# Nanobody mutations against a Perkinsus marinus progesterone receptor

The target was the putative membrane associated progesterone receptor from Perkinsus marinus.

Target sequence: MTIPTKAGWTAAELSAYDGSNDTPILIGVKGKVYNVWTRPDFYGPGGGYHVFAGRDASRLLAKGILDEADDNGEELNKHELEQLDDWAQMFESKYPYVGTLAE

Starting nanobody: QVQLVESGGGLVQAGGSLRLSCAASGATFSSLSMTWFRQAPGKEREFVAAVYKIGGRTTYLPSVKGRFTISRDNAKNTVYLQMSSLKPEDTAVYYCGGTSRSLVFLESAIQYWGQGTQVTVSS

Predicted structure:
């Protein structure tokens, strides 16, 4: 299934694209949205990184956590921002860009 | 360079416990985030747990969270994986990994690997 490039993906719109029922898998990273359809073993239902699917994953990636319950809500520090930049570069290099996150 | 040697694997009954150790030698251990990955027969190597170089934070694969505990002892240059409530699906070769990079969940981001230690959980 093809996903058109779109400006302003909302959280509600993204939540439909978590790989459940064979949907595409979209992940928001640092203001951009990527289609990770090539790695359902990572990001699809049952995958170890499924927590990122269908959402803005920036905070989880920056903090290096795989469980939302571990996010204490603190602002990202300098180290965490650098980690997010590393993740953003990896996503940009490996996965099709499909638009931007809504503010 | 860094050399990593795992130990502590073995055969254990379901519900049992094992403690894996990974001794590091060579470069500065405290400058690395330390990880455990595992690989079951016919499957890709998968992330299990990490303890980060900064702050000692830990993170876990959801299926092992609450059962496995990663820890590090910088004085002994050693990282541990305490495994409890073991299940047959935990059967795998467990690999210790180390990296100065931030992408600890990715096998390709790991700079140093141990040789692995076998864990077999019988029903």

All structures here were computed, so every effect on binding is a prediction and not a measurement.

## F105L

F105L, in the binder's CDR3, was predicted to boost binding greatly. Like the phenylalanine, Leu105 lay against target Tyr49, Leu66 and Trp87 and hydrogen-bonded to Tyr49 through its backbone. It gave up contact with target Gly64, while binder Pro62 gained one with target Gly48. A smaller, branched side chain may fit this hydrophobic site better than a rigid ring. This variant became the running best.

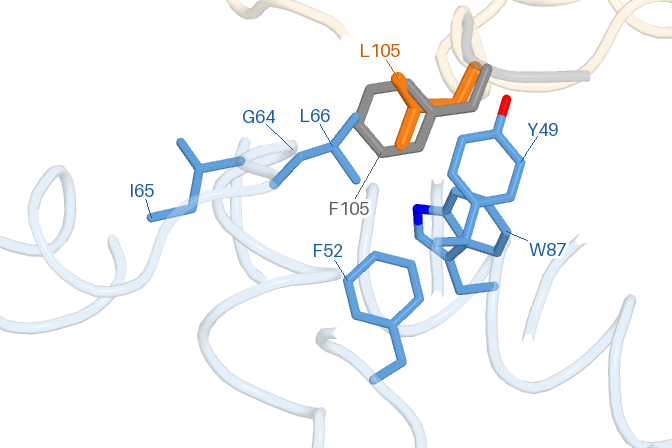
F105L, with the old side chain in gray, the new one in orange, and target residues including Tyr49, Leu66 and Trp87 in blue. In every panel, a dashed line is a polar contact in that particular model; the description keeps to bonds found in a majority of the models.

## Y52N+R57Y+S102N

Predicted affinity was far lower for Y52N+R57Y+S102N than for the running best. In CDR2, Asn52 lost the tyrosine's hydrogen bond to the backbone of target Gly64, and Tyr57 traded a salt bridge with target Glu80 for a hydrogen bond to Asn77. In CDR3, Asn102 still bonded to target Asp86. The CDR2 losses are plausible causes, though no mutation was isolated.

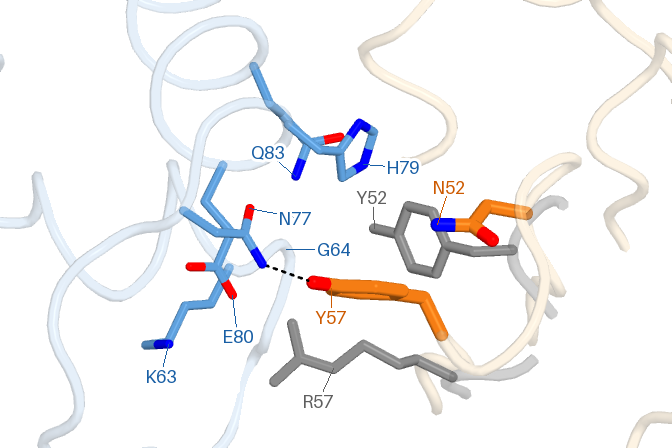
R57Y and Y52N near target Lys63, Gly64, Asn77, His79 and Glu80.

## L103Q+L106F

The CDR3 pair L103Q+L106F was expected to reduce affinity sharply. Gln103 stayed against target Asp86 and Trp87, adding Met90 and a hydrogen bond to the Asp86 backbone. Phe106 kept the leucine's contacts with target Trp87 and Met90 and also reached Tyr49 and Lys94. These gains do not explain the result; burying a polar amide or fitting a larger ring may have been costly.

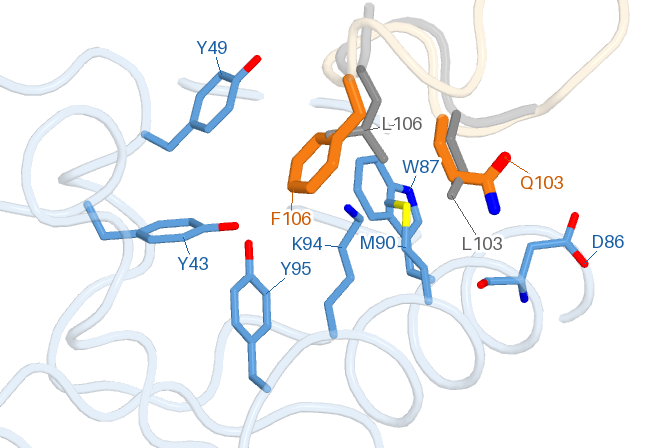
L106F and L103Q beside target Tyr49, Asp86, Trp87, Met90 and Lys94.

## R101S

R101S was predicted to be harmless but no help, and the running best stayed unchanged. Neither side chain at this CDR3 position engaged the target consistently. Elsewhere, binder Leu105 reached target Phe52, and binder Tyr52 lost its bond to target Gly64.

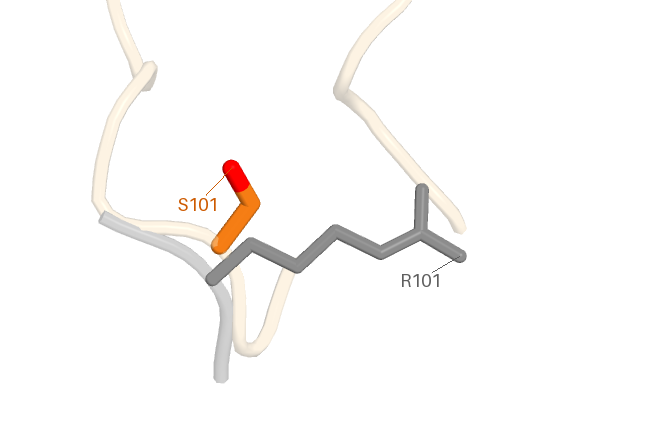
R101S, with no target residue near enough to draw.

## K53Y

K53Y left predicted affinity about the same and was not kept. Neither lysine nor tyrosine at this CDR2 position made lasting contact with the target, which probably explains why exchanging a charge for a ring mattered little.

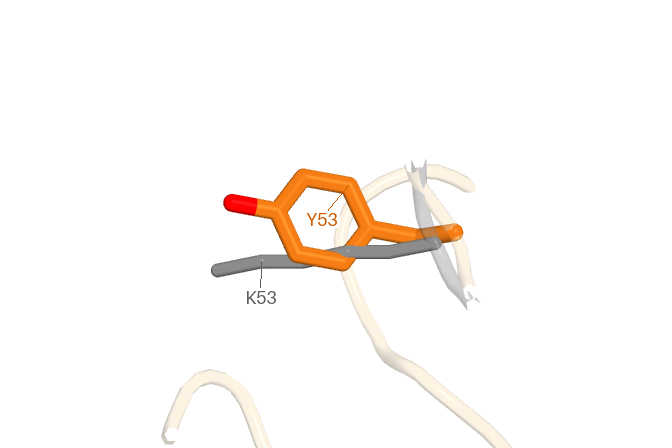
K53Y, with no target residue within drawing range.

## L105A

L105A was predicted to diminish binding severely. Binder Leu105 had nestled among target Tyr49, Leu66 and Trp87, but with alanine the nanobody could not be placed reliably. A methyl group is probably too small to fill this site, which suggests that the leucine served as an anchor.

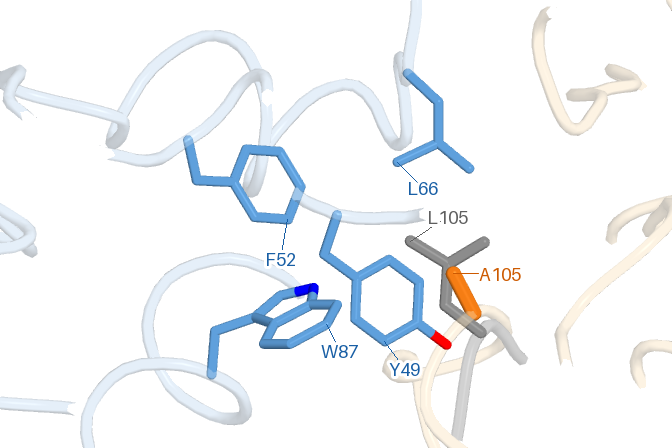
L105A among target Tyr49, Phe52, Leu66 and Trp87.

## S102W+S108E

The CDR3 variant S102W+S108E was expected to be a much weaker binder than the running best. Trp102 exchanged the serine's hydrogen bond to target Asp86 for contact with His79 and Gln83, and Glu108 made a new salt bridge with target Lys94. Elsewhere, binder Glu44, Tyr52 and Pro62 lost their links to target Arg39, Gly64 and Gly48, respectively. Those losses may have outweighed the gains, but neither mutation can be blamed individually.

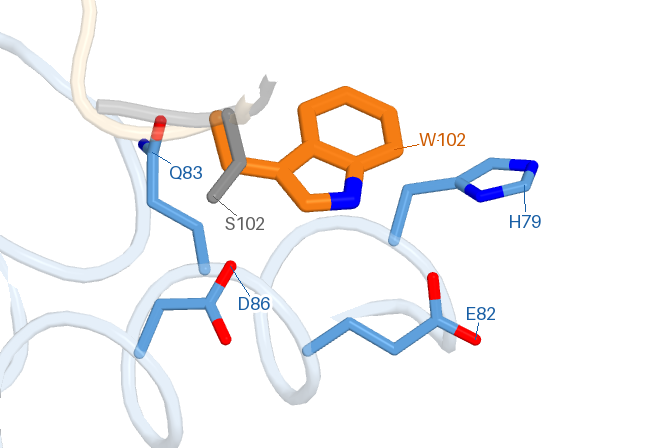
S102W beside target His79, Glu82, Gln83 and Asp86.

## I54S+T59L

Together, the CDR2 mutations I54S+T59L were predicted to be very harmful. Ser54 lost the isoleucine's contact with target His79. Leu59 rested on target Gly64 and Leu66 but lacked the hydroxyl to keep the threonine's hydrogen bond to the Gly64 backbone. Binder Arg57 bonded to that backbone as Tyr52 let go, apparently without making up the deficit.

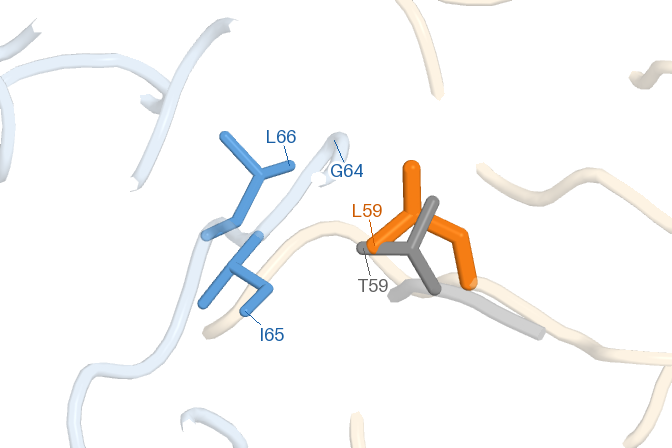
T59L against target Gly64, Ile65 and Leu66.

## R57Y+S102A

With R57Y+S102A, predicted affinity was far lower. Binder Arg57 had formed a salt bridge with target Glu80, despite the like charge of nearby Lys63, and binder Ser102 had hydrogen-bonded to target Asp86. The replacements lack the charge and the hydroxyl behind those interactions, but no dependable model of the complex emerged to show which loss mattered.

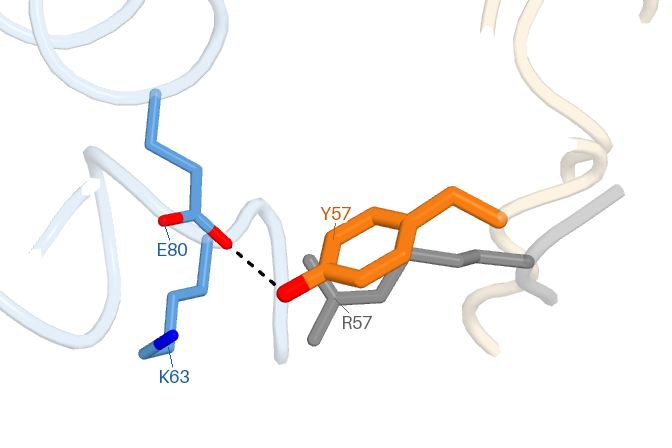
R57Y near target Lys63 and Glu80.

## I54T+L103F

I54T+L103F was expected to reduce affinity greatly. Binder Thr54 no longer reached target His79, whereas binder Phe103 met target Asp86 and Trp87 as the leucine had. The bond from binder Tyr52 to target Gly64 also disappeared. Both variants with a small polar residue at 54 fared poorly, hinting that the isoleucine's nonpolar bulk was useful, although each carried a second mutation.

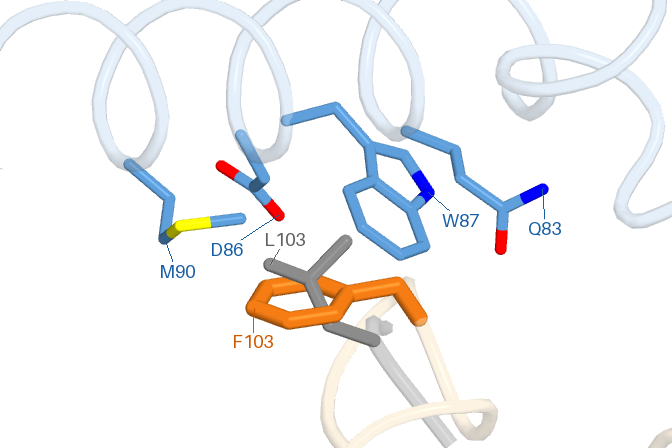
L103F beside target Gln83, Asp86, Trp87 and Met90.

## Y52V+S102D

Y52V+S102D was predicted to diminish binding. Binder Val52 lost the hydrogen bond to target Gly64, and binder Asp102 bonded to target His79 instead of Asp86, perhaps because the two carboxylates repelled each other. A new salt bridge from binder Arg101 to target Asp86 did not appear to compensate.

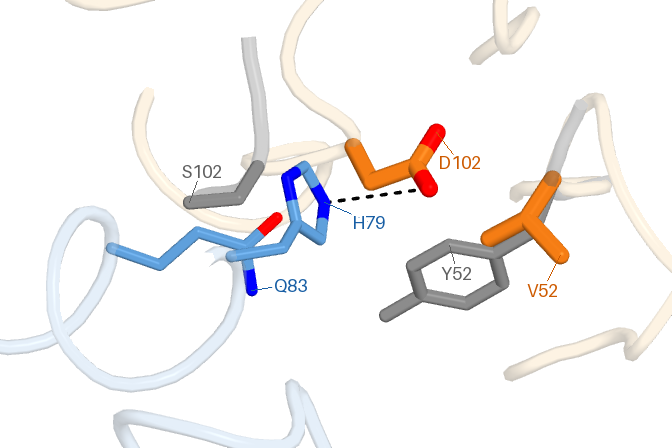
S102D and Y52V near target His79 and Gln83, with the old binder laid onto the new pose.

## Y52N+L105K

A much weaker binder was expected from Y52N+L105K. The modeled complex was too uncertain to assign new contacts. The variant removed the tyrosine that bonded to target Gly64 and put a charge where leucine had met target Tyr49, Leu66 and Trp87. Such hydrophobic surroundings would probably suit lysine poorly.

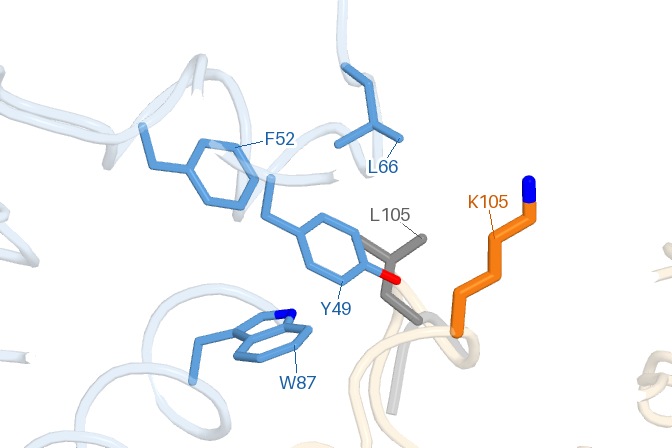
L105K among target Tyr49, Phe52, Leu66 and Trp87.

## Y52W

Y52W was predicted to be roughly neutral and was not carried forward. Binder Trp52 lost the hydrogen bond to target Gly64 but lay against Gly64 and Gln83. Aromatic bulk at this position may therefore matter more than that particular bond.

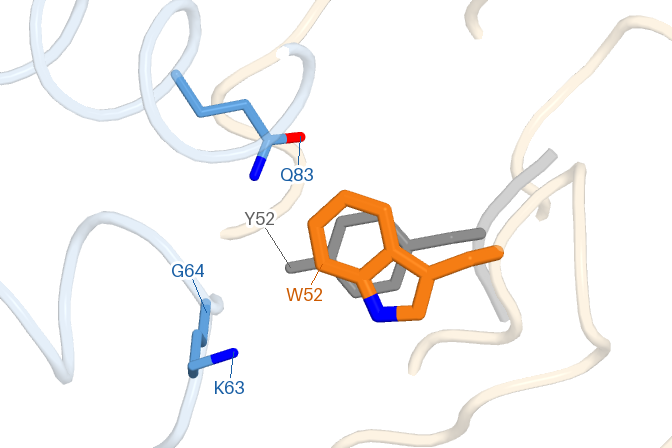
Y52W beside target Lys63, Gly64 and Gln83.

## S102T+V104P+S108E

Predicted affinity was lower with the CDR3 mutations S102T+V104P+S108E. Thr102 kept the hydrogen bond to target Asp86 and added contact with Gln83, Glu108 paired with target Lys94, and position 104 had no consistent partner before or after. The nanobody shifted on the target, possibly because proline constrained the loop; the local contacts alone do not explain the decline.

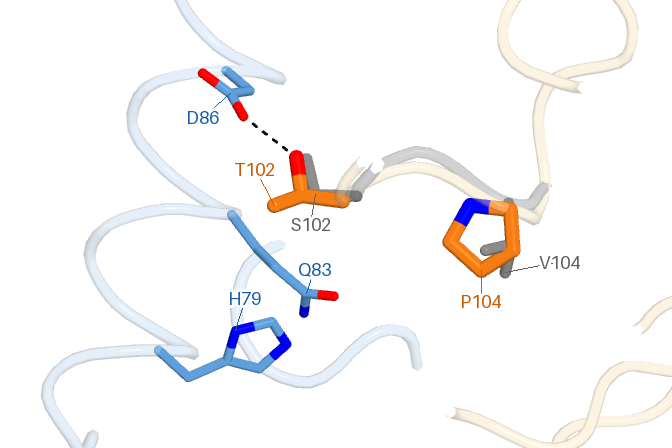
S102T and V104P with target His79, Gln83 and Asp86.

## S102W+A109K

S102W+A109K was expected to enhance affinity and became the running best. In CDR3, Trp102 gave up the bond to target Asp86, spread over helical His79, Glu82 and Gln83, and hydrogen-bonded to Glu82. Position 109 remained without a regular partner. Binder Tyr52 switched its hydrogen bond from target Gly64 to Gln83, and binder Arg101 formed a salt bridge with target Asp86. Since S102W had fared badly alongside S108E, its effect seems to depend on the rest of the loop.

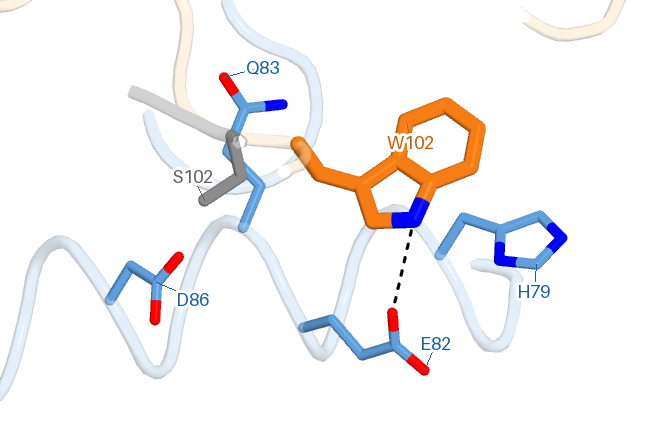
S102W with target His79, Glu82, Gln83 and Asp86.

## S33N+R101S+S108E

Predicted affinity was higher with S33N+R101S+S108E, which became the running best. Binder Ser101 lost the arginine's salt bridge to target Asp86, while binder Glu108 gained one with target Lys94. Position 33, in CDR1, made no lasting contact either way, and binder Arg57 gained a hydrogen bond to target Gln83. The Lys94 bridge had also formed in two variants with lower predicted affinity, so it cannot explain the gain alone.

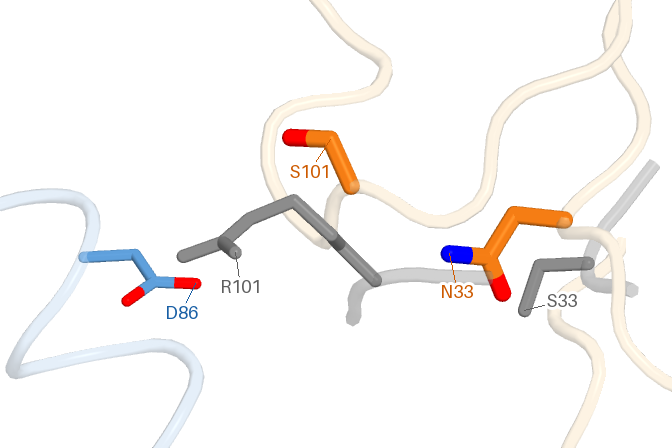
R101S and S33N with target Asp86.

## L103M+L106A

L103M+L106A was predicted to be very harmful. Binder Met103 still met target Asp86, Trp87 and Met90, and binder Ala106 still touched the latter two. However, binder Tyr52 lost its hold on target Gln83, and binder Ile54 left target His79. Alanine covers less surface and methionine is more flexible than leucine, so the CDR3 changes may have unsettled CDR2 as well.

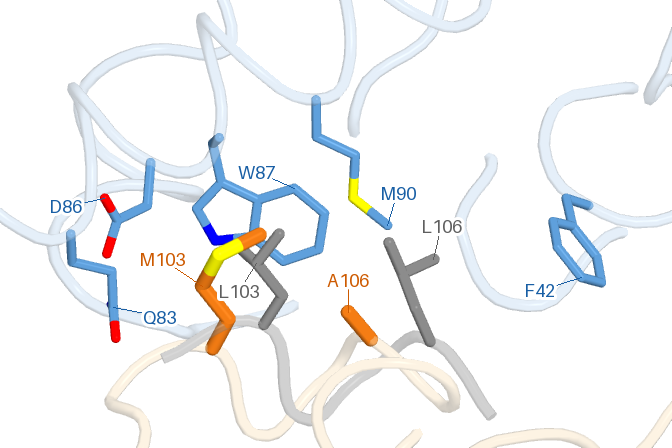
L103M and L106A beside target Asp86, Trp87 and Met90.

## F105L+S102W+A109K+S33N+R101S+S108E

The best design overall combined these mutations and was expected to be a far stronger binder than the starting nanobody. Its interface was modeled with confidence.

Final sequence: QVQLVESGGGLVQAGGSLRLSCAASGATFSSLNMTWFRQAPGKEREFVAAVYKIGGRTTYLPSVKGRFTISRDNAKNTVYLQMSSLKPEDTAVYYCGGTSSWLVLLEEKIQYWGQGTQVTVSS

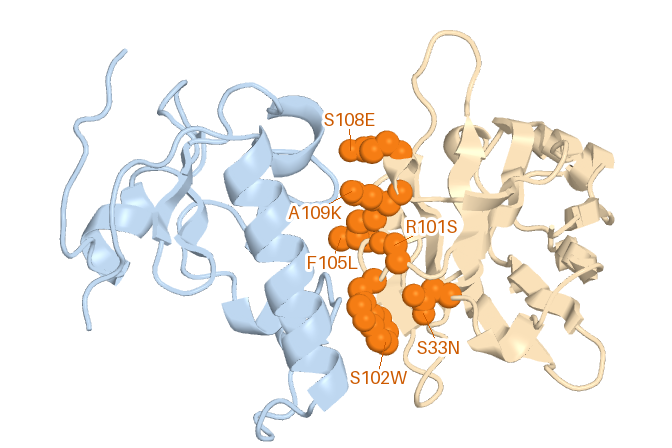
The final complex, with the target in pale blue, the binder in pale orange and side chains that differ from the start as orange spheres.

## What the predictions favor

The predictions favor a hydrophobic CDR3 core. The clearest preference is for leucine at binder position 105, set among target Tyr49, Phe52, Leu66 and Trp87; both phenylalanine and alanine had far lower predicted affinity. Binder Leu103 and Leu106 cover target Trp87 and Met90.

Around that core, the models favor a CDR2 with an aromatic residue at 52, Ile54 against target His79, and Arg57 and Thr59 bonding to the backbone of target Lys63 and Gly64. In the binder's framework, Phe47 and Pro62 meet target Leu66, and Lys65 pairs with target Asp67 and Asp70, though none was varied. Binder Trp102 on the target helix and Glu108 opposite target Lys94 suited the final combination, but fared badly as a pair without the later mutations.

The predictions argue against shrinking position 105. Less certainly, because these mutations came in groups, they also argue against a charge at 105, replacing the leucines at 103 and 106, small side chains at 52 or 54, tyrosine at 57 and leucine at 59.